Scientist: A leucine on a helix of the Eubacteriales UPF0122 protein GX082_06655 lies against both CDR1 and CDR2 of this nanobody.

The target is: MDMKEVVRIGLLMDLYENLLTERQRDIMHQYINEDFSLNEISELTGVTRQAAHDTVKKSIHRLERFEKALGLIKHNDELRQKLKNIKEKLNDAGVRIADKELDELISEI

The starting binder, our first template, numbered sequentially, is: QVQLQESGGGLVQAGGSLRLSCAASGSTFSFNVMGWYRQAPGKQRELVAVISSGRPLYADSVKGRFTISRDNAKNTVYLQMDSLRPEDTAVYYCNAAGGEDGEVEYWGQGTQVTVSS

In silico complex, binder last:
Amino acid sequence: MDMKEVVRIGLLMDLYENLLTERQRDIMHQYINEDFSLNEISELTGVTRQAAHDTVKKSIHRLERFEKALGLIKHNDELRQKLKNIKEKLNDAGVRIADKELDELISEI
Amino acid sequence: QVQLQESGGGLVQAGGSLRLSCAASGSTFSFNVMGWYRQAPGKQRELVAVISSGRPLYADSVKGRFTISRDNAKNTVYLQMDSLRPEDTAVYYCNAAGGEDGEVEYWGQGTQVTVSS
């Protein structure tokens, strides 16, 4: 799994992890956030290494289906870009009074 | 064994309302996630609304018109459909996932909703 995939899966988890089953969410946290190997996950959960791998694969597929249907990553990216463009236009006009509030809003998305 | 049964479908005129219900039987636990999908003739099944412990989420096509809710004591999910349009015509499927075993996803048999102009 390359770094772009890891970053994307992290974004999907931030938005959709509550839509996974509890087992799926827990295994995904171990695999992605805590960097546990499939063997370590197998030992912790009591399932086989292949079952842990299948859960990770099914969970990623489920997250991607939600993004295809709901589009929250795409929407947040578009909104963030619009806010950055507004900030750039204000800065080009010499107006920086809103920079802190714009930066805070961008970071919350 | 867990079974999901939808009800509340039917024929309604455009602008009208329907309330779908989906009861889960054969389970002693509440599901982490429940939701509604729909499939119109010749189209792929699509997500309509989903609810977990957090806020509900809706497809753009139904935002502001449909409301998903759940009653965990009854293991039941609802879809209130207002301001119905002919393009809402589809078979609506209940979906549920999670619970004590953690990995299982269940689907209902579907209920037909037909919106006439």

Colleague: The structures and effects we discuss are a model's predictions, plausible but not verified by measurement.

Scientist: Binder L57 rests on target L70 and L72, and the backbone of binder G102 hydrogen-bonds to target T21. Do L57P and G102F give better affinity?

Colleague: No, far poorer predicted affinity, with no reliable pose. Proline restricts the backbone and phenylalanine adds bulk, so either could be responsible.

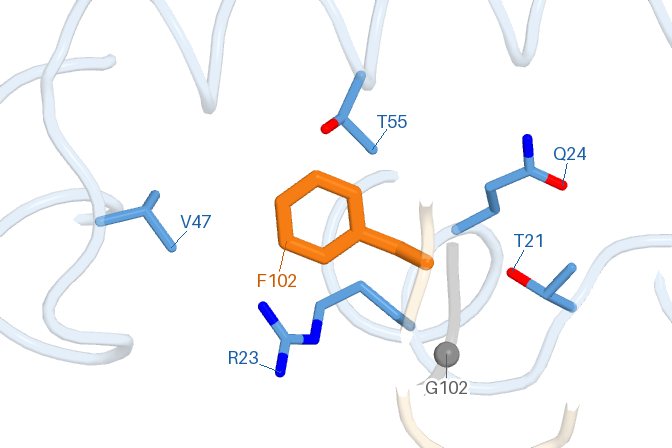
G102F is overlaid on the earlier pose near target T21 and R23, with the old residue gray, the new orange and the target blue. In every panel, a dashed line is a polar contact in that particular model; the text follows the consensus of the predictions, so the two can differ.

Scientist: In CDR1, N32 grazes target L20, E22 and R25, while V33 sits against target L19. Do N32H and V33D disrupt association?

Colleague: Yes, modelled association suffers, and the placement is uncertain. Burying a charge against leucine may contribute.

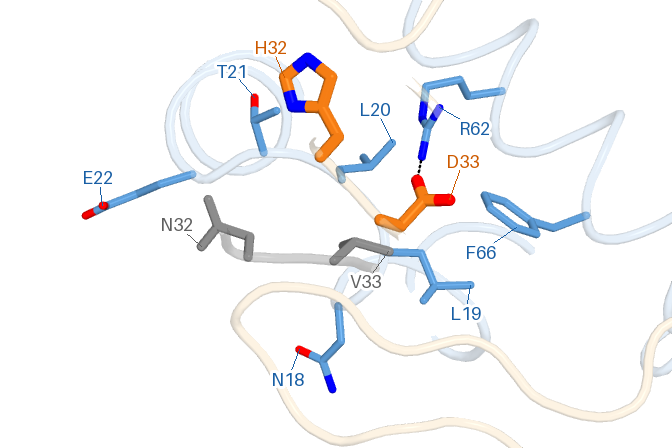
N32H and V33D are shown with target L19, L20 and E22.

Scientist: Should N32L alone, beside target L20 and E22, go into affinity maturation?

Colleague: No, it is predicted to undermine binding severely. No dependable pose emerges, perhaps because this spot needs a polar side chain.

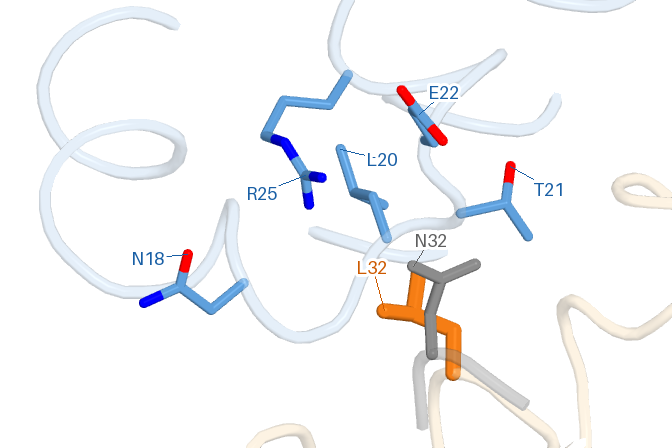
N32L is shown with target L20, E22 and R25.

Scientist: Binder S52 touches target N18, and G102 bonds to target T21. Do S52L and G102M leave binding intact?

Colleague: They make computed binding much worse, leaving the pose unresolved. Both enlarge small residues, so crowding is plausible.

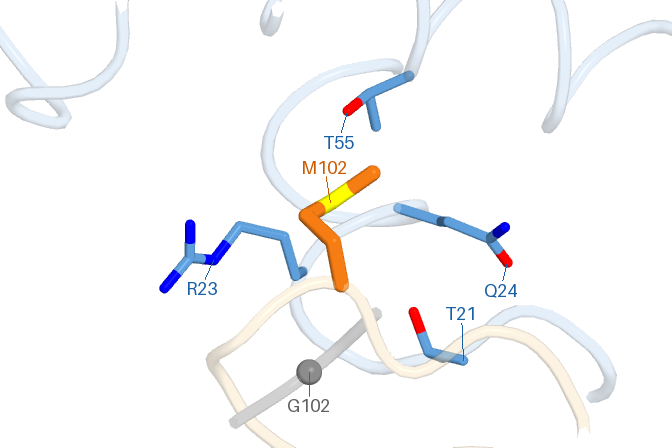
G102M is overlaid on the earlier pose near target T21 and Q24.

Scientist: Binder R55 has no lasting contact, while E103 touches target R23 and hydrogen-bonds to T55. Do R55S and E103D make it stick better?

Colleague: Yes, predicted binding improves, and this becomes the template. D103 hydrogen-bonds to target T21, and binder E105 gains a salt bridge to target R65. The shorter acid may seat CDR3 better, though R55S could contribute.

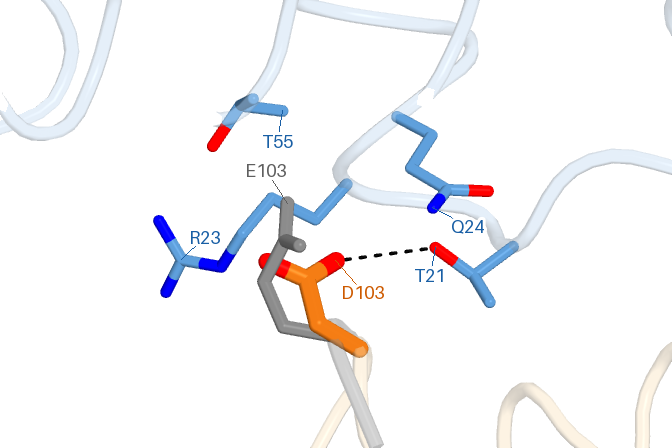
E103D is shown with target T21, R23 and T55.

Scientist: Binder V33 meets target L19, and L57 now touches target Y16, L70 and L72. Do V33D and L57F improve affinity?

Colleague: No, expected affinity falls sharply, without a trustworthy pose. Aspartate probably suits L19 poorly, but the phenylalanine's effect cannot be separated.

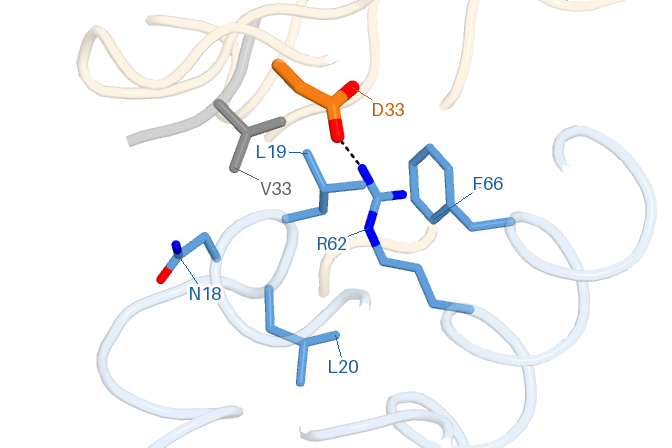
V33D is shown with target L19 and F66.

Scientist: Do L57Y and G102F, replacing that same leucine and the glycine bonded to target T21, disrupt association?

Colleague: Yes, severely in the model. The binder shifts: Y57 meets target M1, V6 and I32, F102 meets target K4 and V7, and E105 loses target R65. The rings may not fit the original site.

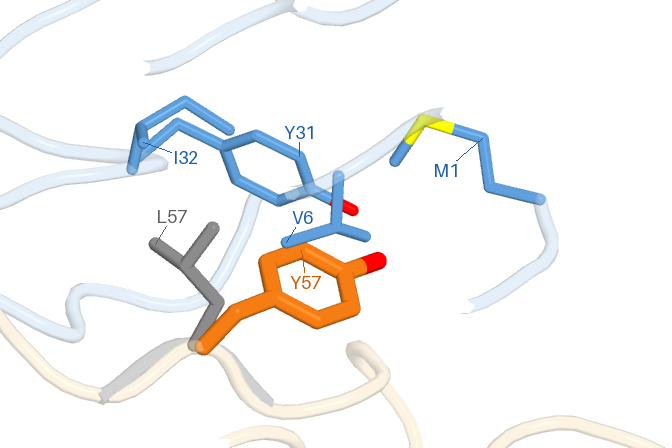
L57Y is shown near target M1, V6 and I32, with the old binder overlaid on the new pose.

Scientist: Binder D103 bonds to target T21, and L57 covers the patch around target L70. Should L57P with D103E go into maturation?

Colleague: No, predicted binding is far weaker, with no clear placement. The pair may disturb CDR2 packing and CDR3 seating together.

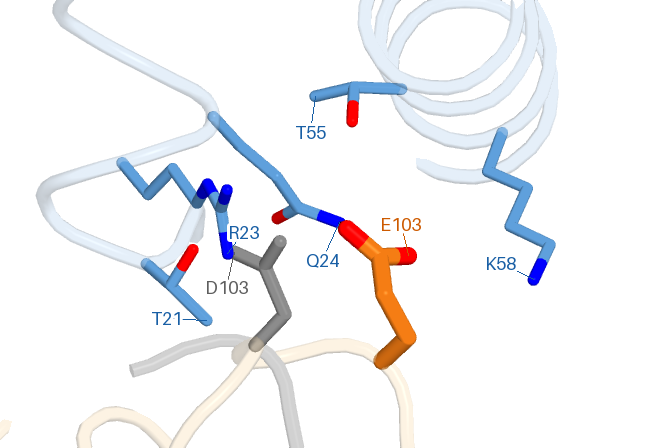
D103E is shown with target T21, R23 and T55.

Scientist: Does L57P alone, at that patch, leave binding intact?

Colleague: It worsens modelled binding, though less than in the previous trial, suggesting D103E does harm there too. P57 loses steady contact, and E105 loses target R65. Binder Y58 now reaches target Y16, L19 and the L15 backbone, apparently without making up for the leucine.

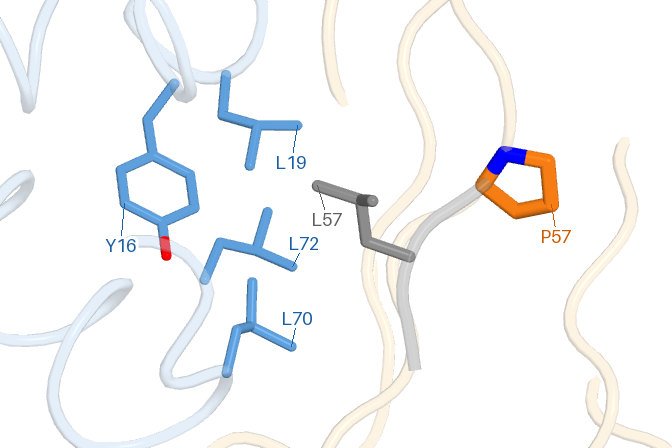
L57P is shown with target Y16, L70 and L72.

Scientist: Binder V33 leans on target L19, and S53 brushes target N18. Do V33G and S53N help it stick?

Colleague: No, computed binding is much worse, and the pose is doubtful. Glycine removes the side chain covering L19, a likely cost, though S53N may share the blame.

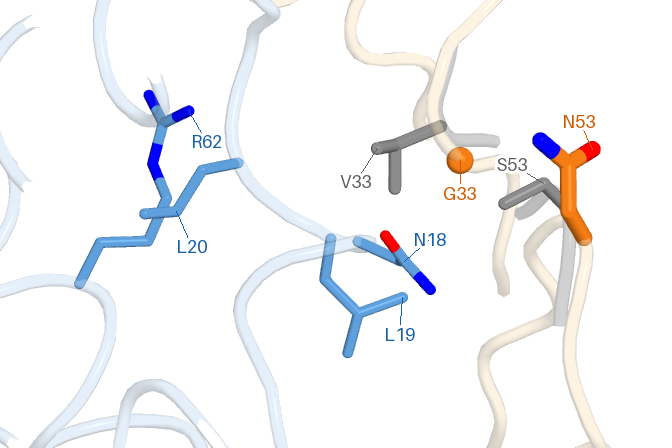
V33G and S53N are shown with target N18 and L19.

Scientist: V104 in CDR3 makes no consistent target contact. Does V104G give better affinity?

Colleague: Yes, better predicted affinity, so it joins the template. G104 has no consistent partner either, so contacts don't explain the gain. Glycine might let the loop bend more comfortably.

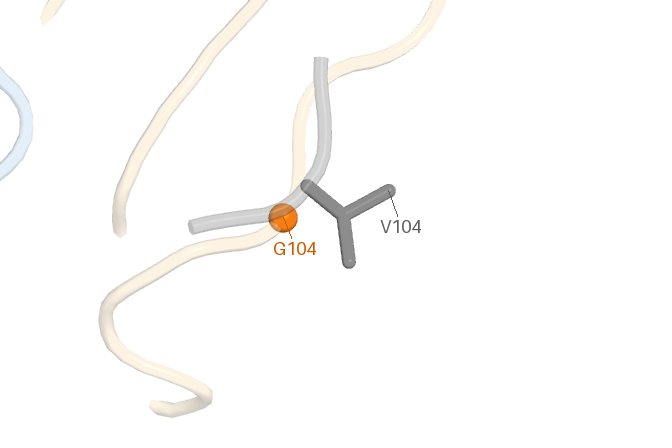
V104G is shown with no target residue close enough to draw.

Scientist: Binder V33 still meets target L19, while G102 now only skims target T21. Do V33Y and G102Q disrupt association?

Colleague: Yes, greatly, the model predicts. Y33 touches target L19 and F66, and Q102 still skims T21, so the contacts offer little explanation. Added bulk may strain either loop.

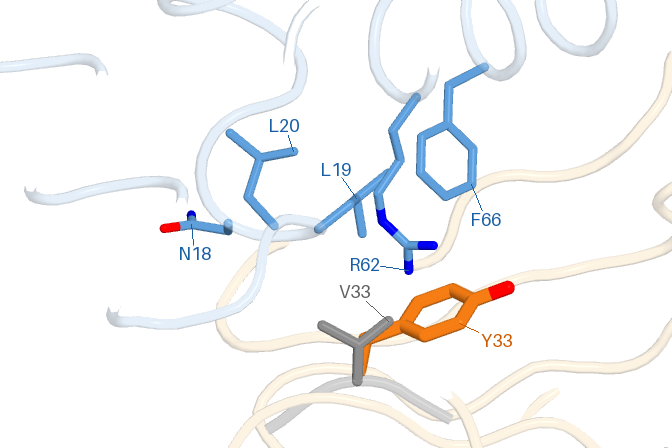
V33Y is shown with target L19 and F66.

Scientist: Binder D103 now lies against target R23. Should D103N go into maturation?

Colleague: No, it weakens predicted binding. N103 hardly reaches R23. Asparagine is similar in size but neutral, which suggests the negative charge matters beside this arginine.

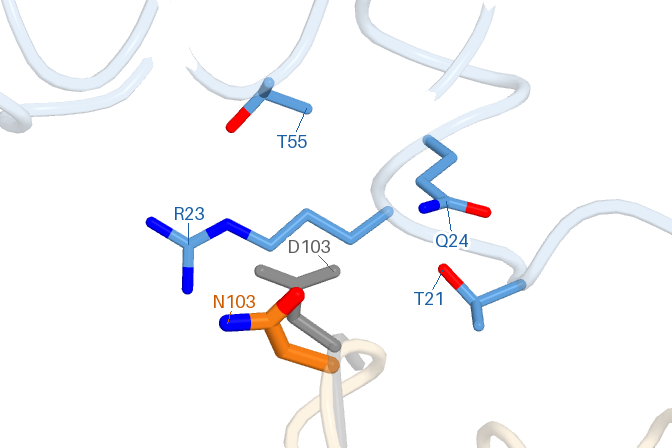
D103N is shown with target R23 and T55.

Scientist: Binder F29 has no stable contact, and N32 now hydrogen-bonds to the target's L20 backbone. Do F29S and N32D leave binding intact?

Colleague: They alter it for the better in the model, and both enter the template. D32 touches target T21 and hydrogen-bonds to the E22 backbone, despite that residue's like charge. Binder Y37 and D103 gain hydrogen bonds to target R65 and T55, respectively. Aspartate may suit the exposed backbone amides where a helix begins, but neither change is tested alone.

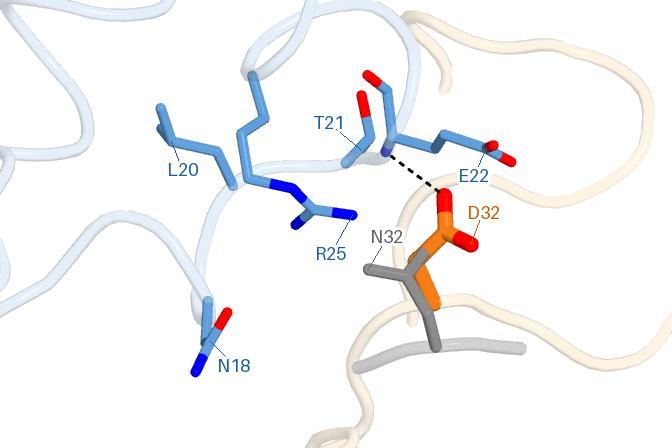
N32D is shown with target L20, T21 and E22.

Scientist: Binder E105 forms salt bridges with target R62 and R65. Does E105W make it stick better?

Colleague: No, expected binding is far worse. The binder adopts another pose, with W105 against target A69. Losing the acid probably releases its hold on the arginines.

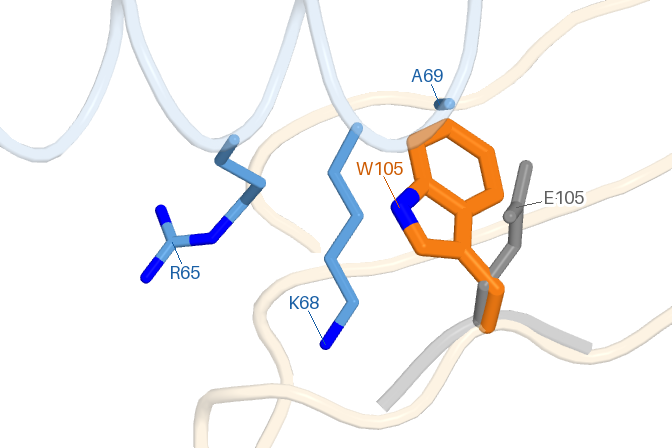
E105W is shown near target R65, K68 and A69, with the old binder overlaid on the new pose.

Scientist: G54 in CDR2 lightly touches target N18. Does G54L give better affinity?

Colleague: No, poorer predicted affinity. L54 presses against N18 and binder D103 reaches target K58, but Y37 loses its bond to target R65. The larger side chain may nudge the interface out of alignment.

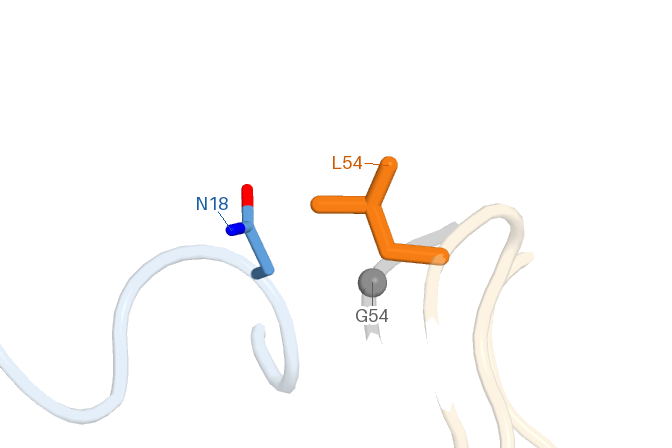
G54L is shown with target N18.

Scientist: Which design is best overall?

Colleague: The template carrying F29S, N32D, R55S, E103D and V104G. It has a confidently modelled interface and is predicted to bind far better than the start.

Its sequence is: QVQLQESGGGLVQAGGSLRLSCAASGSTSSFDVMGWYRQAPGKQRELVAVISSGSPLYADSVKGRFTISRDNAKNTVYLQMDSLRPEDTAVYYCNAAGGEDGDGEYWGQGTQVTVSS

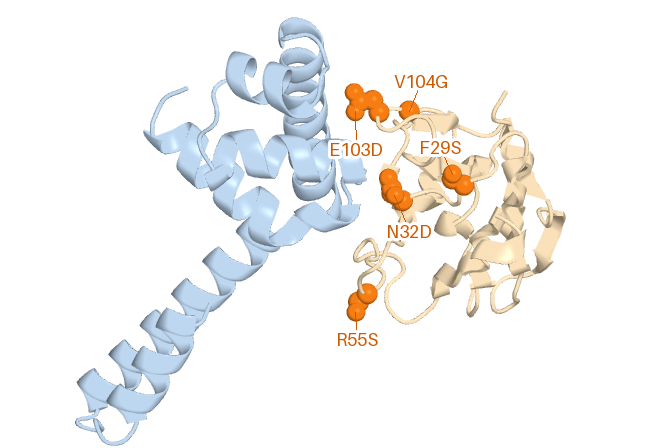
The whole complex shows the target pale blue and the binder pale orange, with side chains that differ from the start as orange spheres.

Scientist: What does this target want from a binder?

Colleague: The predictions favor moderately sized hydrophobic residues over its nonpolar patch: binder V33 and V50 on target L19, L47 on target F66, A69 and L70, and L57 on L70.

Around that patch they favor acids: binder E105 for target R62 and R65, the short D103 for target R23 and T55, and probably D32 for the target's E22 backbone. Binder Y37 and S52 add hydrogen bonds to target R65 and the N18 backbone. Glycine is preferred at binder positions 54 and 104, and likely at 102.

They disfavor removing the charge at binder 103 or 105, leucine at 32 or 54, and proline at 57. Replacing V33 or enlarging 52, 57 or 102 also looks unfavorable, though that evidence comes only from paired changes.